Student: The target is polyketide cyclase: MLEERAHVAAPASVAWSLLTDTQTWPRWGPSVRGVDTPSRFIGAGVRGRVQTAIGLWLPFEVDDWEPGAYWHWRVGGVAATGHRVNPLDATSCEVVLTMPAWAPFYRPVCRVAIDRIARLAAVQTAARRH

The starting antibody Fv is: VH: QVQLQESGPGLVKPSETLSLTCTVSGFSDSFYYNHWVRQAPGKGLEWLGVIRSNGYAYYNTPFTSRLTISVDTSKNQFSLKLSSVTAADTAVYYCARRGLNFRYHWGQGTLVTVSS VL: EIVLTQSPDFQSVTPKEKVTITCRASQSVLASLHWYQQKPDQSPKLLIKHASKSESGIPSRFSGSGSGTDFTLTINSLEAEDAATYYCQQYYTPPMTFGQGTKLEIK

In silico complex, binder last:
Amino acid sequence: MLEERAHVAAPASVAWSLLTDTQTWPRWGPSVRGVDTPSRFIGAGVRGRVQTAIGLWLPFEVDDWEPGAYWHWRVGGVAATGHRVNPLDATSCEVVLTMPAWAPFYRPVCRVAIDRIARLAAVQTAARRH
Amino acid sequence: QVQLQESGPGLVKPSETLSLTCTVSGFSDSFYYNHWVRQAPGKGLEWLGVIRSNGYAYYNTPFTSRLTISVDTSKNQFSLKLSSVTAADTAVYYCARRGLNFRYHWGQGTLVTVSS
Amino acid sequence: EIVLTQSPDFQSVTPKEKVTITCRASQSVLASLHWYQQKPDQSPKLLIKHASKSESGIPSRFSGSGSGTDFTLTINSLEAEDAATYYCQQYYTPPMTFGQGTKLEIK
Repeated sequence: MLEERAHVAAPASVAWSLLTDTQTWPRWGPSVRGVDTPSRFIGAGVRGRVQTAIGLWLPFEVDDWEPGAYWHWRVGGVAATGHRVNPLDATSCEVVLTMPAWAPFYRPVCRVAIDRIARLAAVQTAARRH
Repeated sequence: QVQLQESGPGLVKPSETLSLTCTVSGFSDSFYYNHWVRQAPGKGLEWLGVIRSNGYAYYNTPFTSRLTISVDTSKNQFSLKLSSVTAADTAVYYCARRGLNFRYHWGQGTLVTVSS
Repeated sequence: EIVLTQSPDFQSVTPKEKVTITCRASQSVLASLHWYQQKPDQSPKLLIKHASKSESGIPSRFSGSGSGTDFTLTINSLEAEDAATYYCQQYYTPPMTFGQGTKLEIK
């Protein structure tokens, strides 16, 4: 497994909400143009379709899930990314995106995604304090 | 192949601290989640809490003031301490470990009786 | 906290019959619901994950269905060894919670 990590200046719950709220995926996932799911938020075993950056729709399934902590999915029948949130304290966490070892070309995509997640989460947290 | 074994005193006096350890062998995933679940005699299952391999714990709401779960990765062990016990805490205590892909491994359970 | 309510609490059943157990969640858990079997003096055994996906090694007579708030475990042609207590468990959001259990006995 390859990983990208970022420190996030936000509570773990904020980062988790971004990772699991499909409405936000196009805002941080550079490979995601759209999502078609039975519900706004994902959970264990959720199936849907994701629209790639080139407009192609692929089926997905959430094939691993730990509440508030981790999820992994398959896209087009292939193991794709994992998403982990590690709390550090009440106001910060670490986000980890994992990818298959055979897909090192995907690291820059995960780096962009994780940096966007960190920015979105930090902005949300700063707005709440005001 | 994967084995979990609960250990600790079977009898605890009221107001004292219940302490259990789960020892894990044959487990190979690099990330995992350690759970404690209990079952009072004749009753259903009750989830107590979880500790991640990195030491972060989450407790079921009724237990947040009394429960501590800890992990010792060098010994492949995780532990439960429940303070200020009463007869209502008499139960079979199960440890469980979840690896990737929803692979759960359960201990056999150990009965802890809270009695004077 | 999400409360899971099973029905019935108890059922006496005849071998070879179809048995249906229901689980209702107080709020949506999507498909994040598991079914466990527990025999006396044993730890719980996972039967069905994600509401409908059988765990490896589980007999095909066990099936699960439902999503959202209403879930069903079905045993198609009950066997004598299926006498046990069955629990649903939501795995959507912490705290994880179990249903109160459904005890099946063989007539």

Tutor: All structures and effects on binding here are computed, not measured.

Student: Numbering each chain sequentially, which way does affinity shift with heavy-chain Arg98 to Glu and light-chain Thr93 to Asn?

Tutor: Sharply downward, predictions say. Heavy-chain Arg98 forms salt bridges with the target's Asp64 and Glu66, which would probably repel glutamate. Light-chain Thr93 only grazes target Pro67. The mutant cannot be placed reliably, so its contacts are unknown.

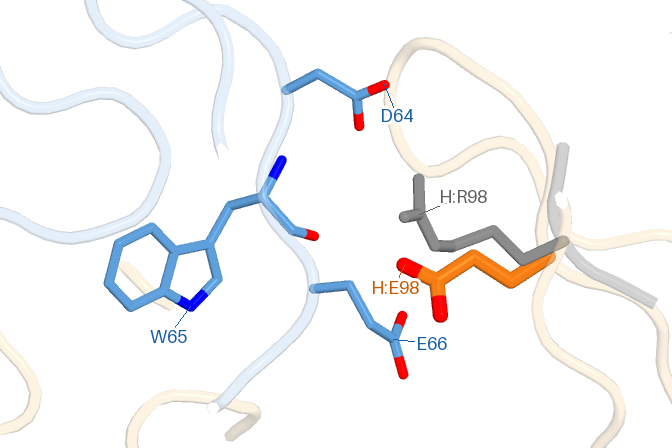
Heavy-chain Arg98 to Glu, overlaid on the starting pose near target Asp64 and Glu66, with the old side chain gray, the new orange and target residues blue. Here and below, any dashes link polar atoms that lie close in one sampled model; the text follows the consensus of the predictions, so the two can differ.

Student: Is binding preserved with heavy-chain Phe31 to Asp and Val50 to His, plus light-chain Tyr92 to Ile and Thr93 to Phe?

Tutor: No, predicted binding is greatly reduced, and no dependable pose emerges. Of these residues, only light-chain Tyr92 makes substantial contact, against target Gly43 and Trp65, so losing its ring is a plausible cause.

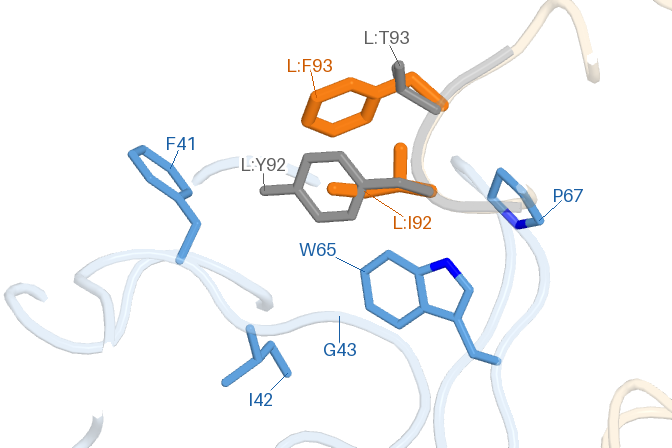
Light-chain Tyr92 to Ile and Thr93 to Phe, overlaid near target Gly43, Trp65 and Pro67.

Student: Is heavy-chain Arg52 to Glu with Phe102 to Ala neutral?

Tutor: No, it's predicted to be very detrimental, leaving the pose uncertain. Heavy-chain Phe102 rests against target Ala44 and Asp63 through Trp65, a surface alanine probably cannot cover.

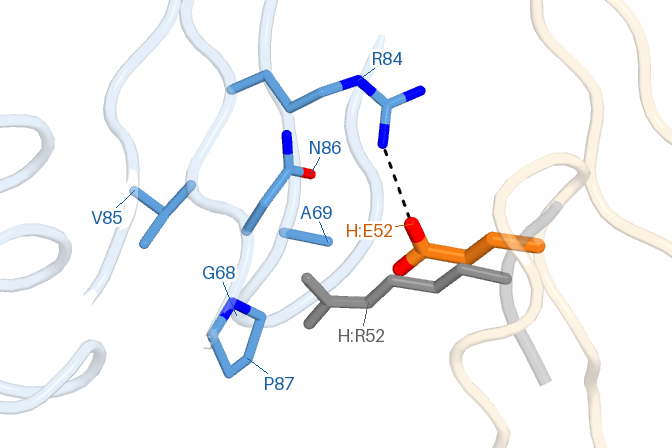
Heavy-chain Arg52 to Glu near target Ala69 and Asn86.

Student: Where does affinity go with heavy-chain Arg52 to Thr plus light-chain Ser32 to His, His50 to Gly and Tyr92 to Val?

Tutor: Far downward, by prediction, with no trustworthy pose. The three original light-chain residues hold target Gly43, Ala44 and Trp65 through packing and hydrogen bonds, so that whole patch may be disrupted.

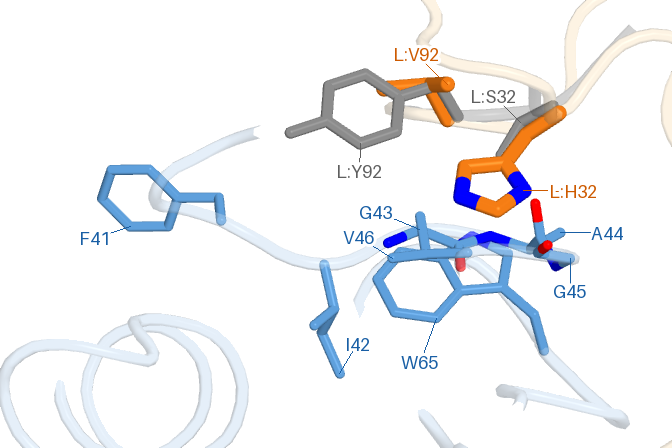
Light-chain Tyr92 to Val and Ser32 to His, overlaid near target Gly43, Ala44 and Trp65.

Student: Does binding survive heavy-chain Arg52 to Glu and Tyr56 to Val?

Tutor: No, it's expected to fall steeply, and the new contacts are unresolved. Heavy-chain Tyr56 lies against target Pro87. Aromatic rings pack well on proline, and valine may be too short, though the charge reversal could also contribute.

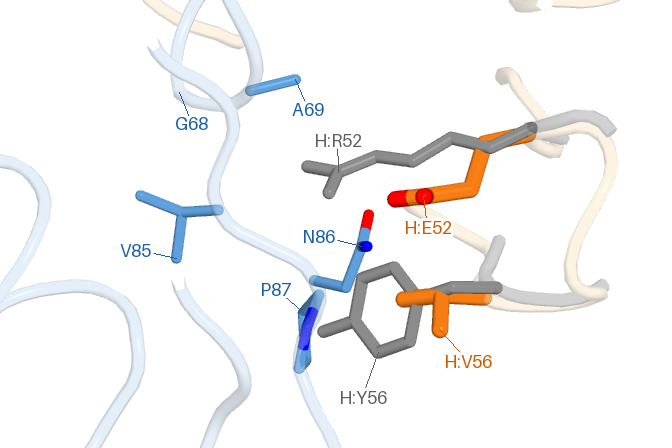
Heavy-chain Arg52 to Glu and Tyr56 to Val, overlaid near target Asn86 and Pro87.

Student: Are heavy-chain Arg98 to Val and Leu100 to Arg neutral together?

Tutor: No, modelled binding is far worse, without a settled pose. Valine cannot form salt bridges with target Asp64 and Glu66, and an arginine two positions along apparently cannot stand in.

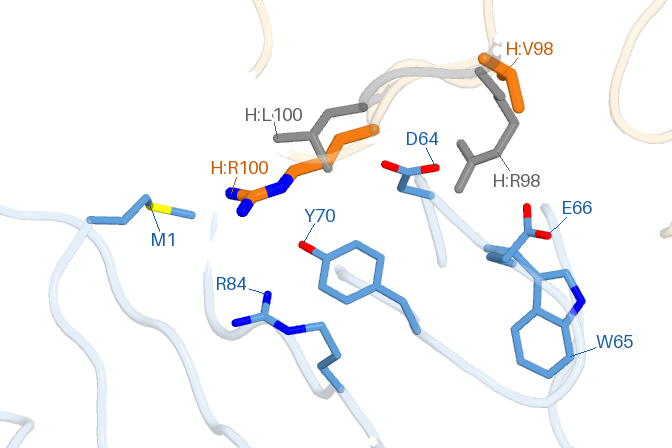
Heavy-chain Arg98 to Val and Leu100 to Arg, overlaid near target Asp64, Glu66 and Tyr70.

Student: Which way do heavy-chain Tyr56 to Ile and Phe102 to Tyr move affinity?

Tutor: Predicted affinity drops heavily. The first replacement removes the ring against target Pro87, while the second adds a hydroxyl that may fit poorly near target Trp65. Without a reliable structure, both explanations are tentative.

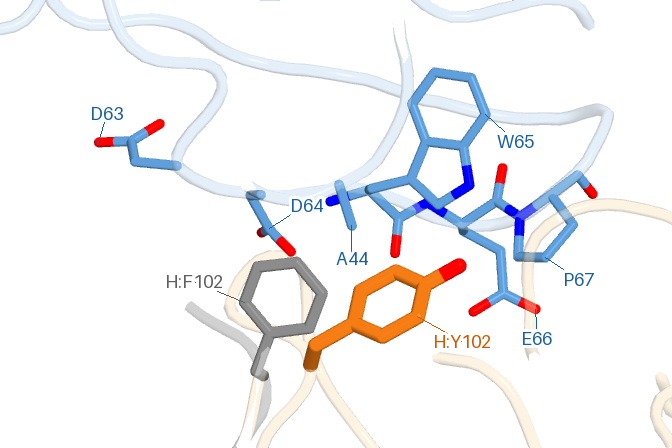
Heavy-chain Phe102 to Tyr, overlaid near target Ala44, Asp64 and Trp65.

Student: Is binding preserved with heavy-chain Tyr33 to Phe and Asn101 to Leu?

Tutor: Preserved and greatly improved, predictions say. Heavy-chain Phe33 still meets target Glu66 and adds Ala69. Where heavy-chain Asn101 only brushed target Asp63, leucine packs against Asp63 and Asp64, and its backbone hydrogen-bonds to the latter. Contacts also appear elsewhere with target Tyr70 and Gly45, suggesting a closer overall fit. Both replacements enter the baseline, the best design so far.

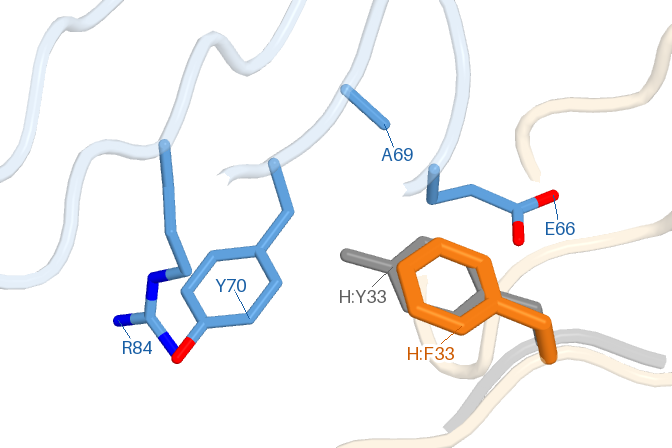
Heavy-chain Tyr33 to Phe near target Glu66, Ala69 and Tyr70.

Student: Is it neutral to combine heavy-chain Phe31 to Glu and Tyr56 to Gly with light-chain Ala31 to Leu and Ser32 to Met?

Tutor: No, it's computed to be highly detrimental. Heavy-chain Glu31 gains a salt bridge to target Arg84, but the heavy-chain replacements give up packing against target Tyr70 and Pro87. Light-chain Met32 trades hydrogen bonds with target Ala44 for packing. The losses seemingly outweigh the gains.

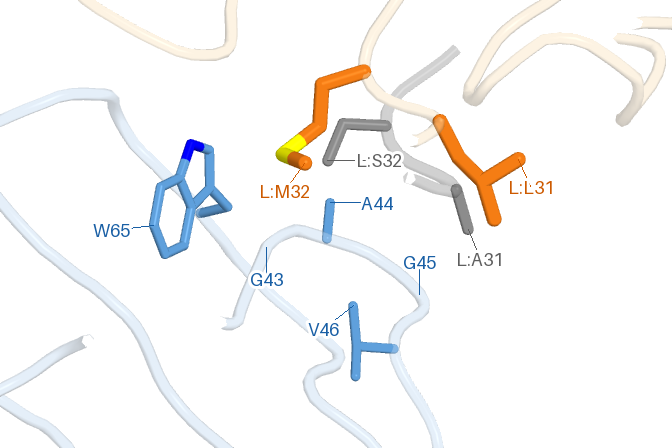
Light-chain Ser32 to Met and Ala31 to Leu near target Ala44, Gly45 and Trp65.

Student: How does affinity shift with heavy-chain Asn54 to Glu and light-chain Ala31 to Leu?

Tutor: Upward, by prediction. Heavy-chain position 54, previously just skimming target Asn86, now forms a salt bridge with target Arg84, while light-chain Leu31 touches target Gly45 as alanine did. Charge pairing may help, as may additional contacts with target Asn86 and Tyr70. Both replacements join the baseline.

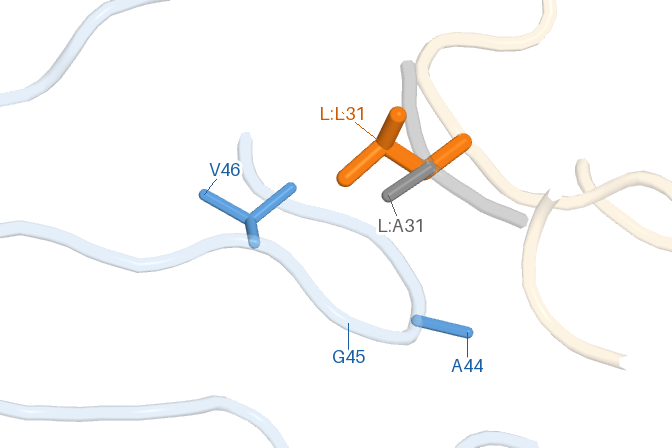
Light-chain Ala31 to Leu near target Ala44, Gly45 and Val46.

Student: Does binding hold with light-chain Leu30 to Asp, Leu31 to Phe, His50 to Gln and Tyr91 to Glu?

Tutor: No, it's predicted to be much weaker. Light-chain Tyr91 lay against target Ala44 and Trp65, whereas glutamate sits beside target Glu66, probably repelling it. Light-chain Asp30 also loses leucine's hydrophobic contact with target Ile42.

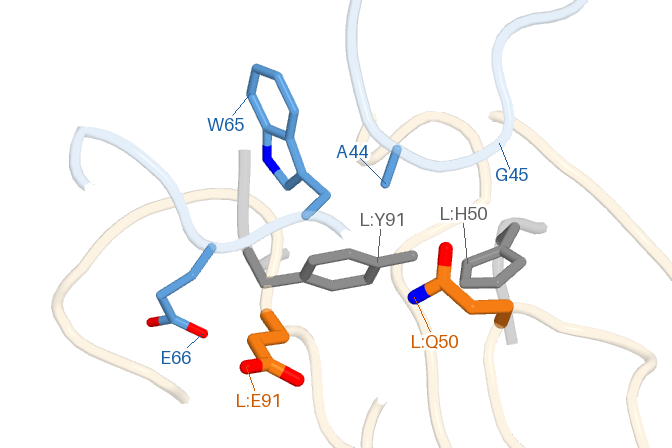
Light-chain Tyr91 to Glu and His50 to Gln near target Ala44, Trp65 and Glu66.

Student: Is heavy-chain Leu100 to Phe with light-chain Tyr91 to Gly neutral?

Tutor: No, computed binding suffers badly. Either residue at heavy-chain 100 touches target Tyr70. Light-chain Gly91 keeps the backbone hydrogen bond to target Trp65 but loses the ring's packing, and heavy-chain Phe102 loses target Asp64 and Trp65. That ring may therefore support its neighbours too.

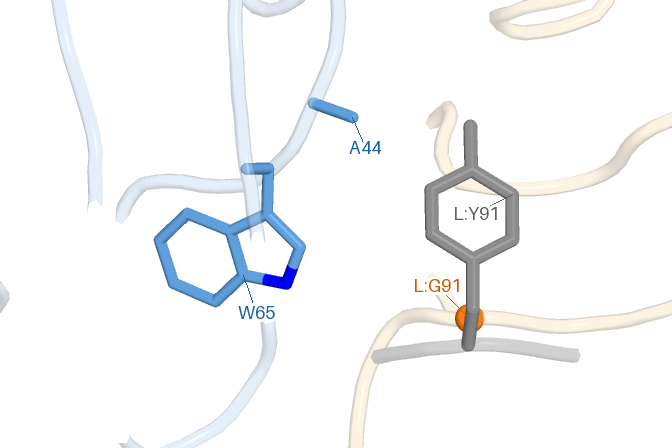
Light-chain Tyr91 to Gly near target Ala44 and Trp65.

Student: Which direction for heavy-chain Phe33 to Met, Arg98 to Lys and Leu101 to Asp, plus light-chain Leu31 to Phe?

Tutor: Expected affinity falls a long way. Heavy-chain Lys98 pairs with target Asp64 only, whereas arginine's broader tip also reached Glu66. Heavy-chain Asp101 brings negative charge beside target Asp63 and Asp64, and heavy-chain Met33 loses target Tyr70. Each could contribute.

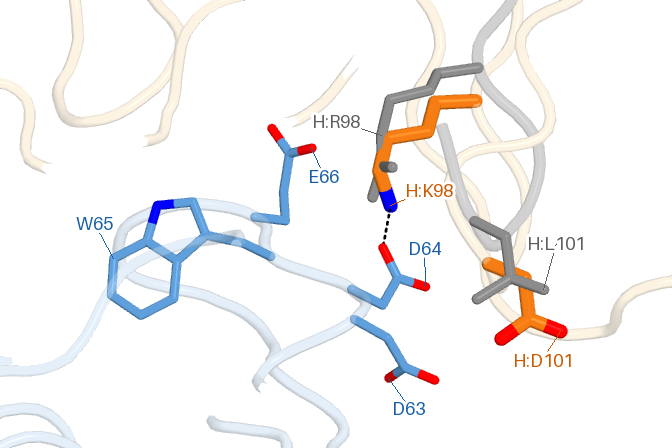
Heavy-chain Arg98 to Lys and Leu101 to Asp near target Asp63, Asp64 and Glu66.

Student: Is binding retained with heavy-chain Phe33 to Ala and light-chain Ser32 to Ala?

Tutor: No, it's greatly reduced in the prediction. Heavy-chain Ala33 seems too small to pack against target Glu66 and Tyr70, and light-chain Ala32 lacks the hydroxyl that bonded to the backbone of target Ala44.

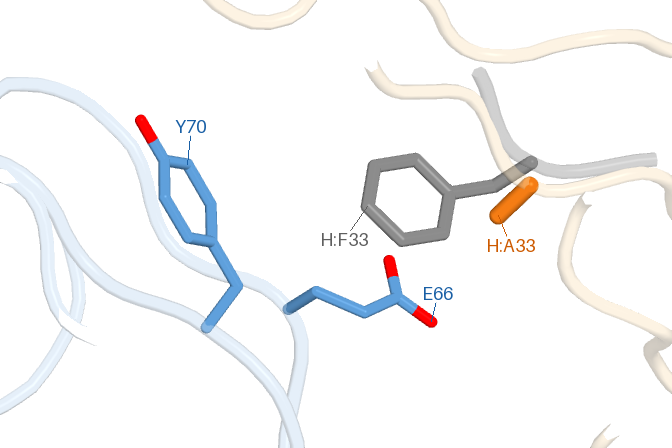
Heavy-chain Phe33 to Ala near target Glu66 and Tyr70.

Student: Are heavy-chain Arg52 to Asn and Phe102 to Asn, with light-chain Pro94 to Leu and Met96 to Pro, neutral?

Tutor: No, they're predicted to be beneficial. Heavy-chain Asn102 exchanges packing for hydrogen bonds with target Asp64 and Trp65, so a ring appears dispensable there. Heavy-chain Asn52 keeps a hydrogen bond to target Asn86. Light-chain Leu94 maintains contact with target Pro67, which light-chain Pro96 hardly reaches. Heavy-chain His35 gains a hydrogen bond to target Glu66, and heavy-chain Glu54 a salt bridge to target Arg5. Better polar matching may explain the gain, and all four join the baseline.

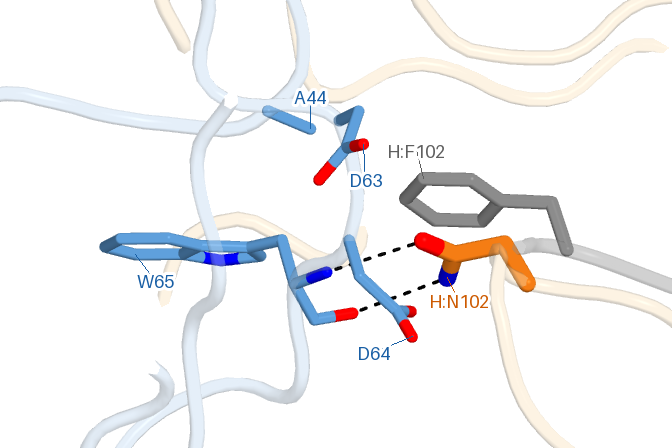
Heavy-chain Phe102 to Asn near target Asp64 and Trp65.

Student: Which way does affinity move with heavy-chain Asp29 to Glu, Phe31 to Leu, Glu54 to Asn and Leu101 to Gly?

Tutor: Neither; predicted affinity is about unchanged, so the baseline stays. Heavy-chain position 29 remains out of steady contact, heavy-chain Leu31 still meets target Tyr70 and Arg84, and heavy-chain Gly101 keeps its backbone bond to target Asp64. Yet the salt bridges to target Arg5 and Arg84 vanish, along with some packing. The contacts don't explain why that costs so little.

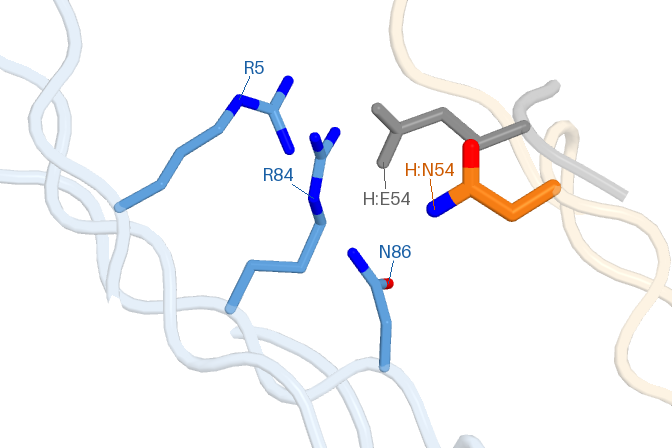
Heavy-chain Glu54 to Asn near target Arg5, Arg84 and Asn86.

Student: Which design is best overall?

Tutor: The one carrying heavy-chain Phe33, Asn52, Glu54, Leu101 and Asn102 with light-chain Leu31, Leu94 and Pro96, predicted to bind far better than the start: VH: QVQLQESGPGLVKPSETLSLTCTVSGFSDSFYFNHWVRQAPGKGLEWLGVINSEGYAYYNTPFTSRLTISVDTSKNQFSLKLSSVTAADTAVYYCARRGLLNRYHWGQGTLVTVSS VL: EIVLTQSPDFQSVTPKEKVTITCRASQSVLLSLHWYQQKPDQSPKLLIKHASKSESGIPSRFSGSGSGTDFTLTINSLEAEDAATYYCQQYYTLPPTFGQGTKLEIK

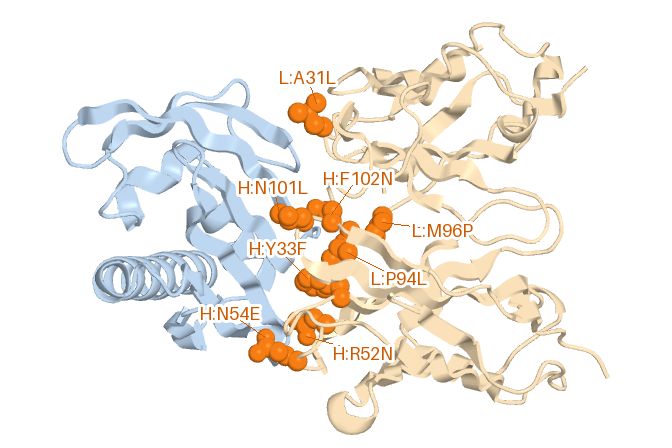
The final complex, with the target pale blue, the binder pale orange and side chains that differ from the start as orange spheres.

Student: What does this target want from a binder?

Tutor: Every mutant combines replacements, so individual roles are inferred. In the heavy chain, the predictions favor Arg98 bridging target Asp64 and Glu66, phenylalanine at 33 against target Glu66 and Tyr70, tyrosine at 56 on target Pro87, and hydrogen-bonding asparagines at 52 and 102. Heavy-chain 54 and 101 look more tolerant.

In the light chain, they favor tyrosines at 91 and 92 around target Trp65, serine at 32 for the backbone of target Ala44, and leucines at 30 and 31 against target Ile42 and Gly45. They disfavor trimming those aromatic rings, or placing acids at heavy-chain 98, heavy-chain 101 or light-chain 91, beside the target's acidic stretch.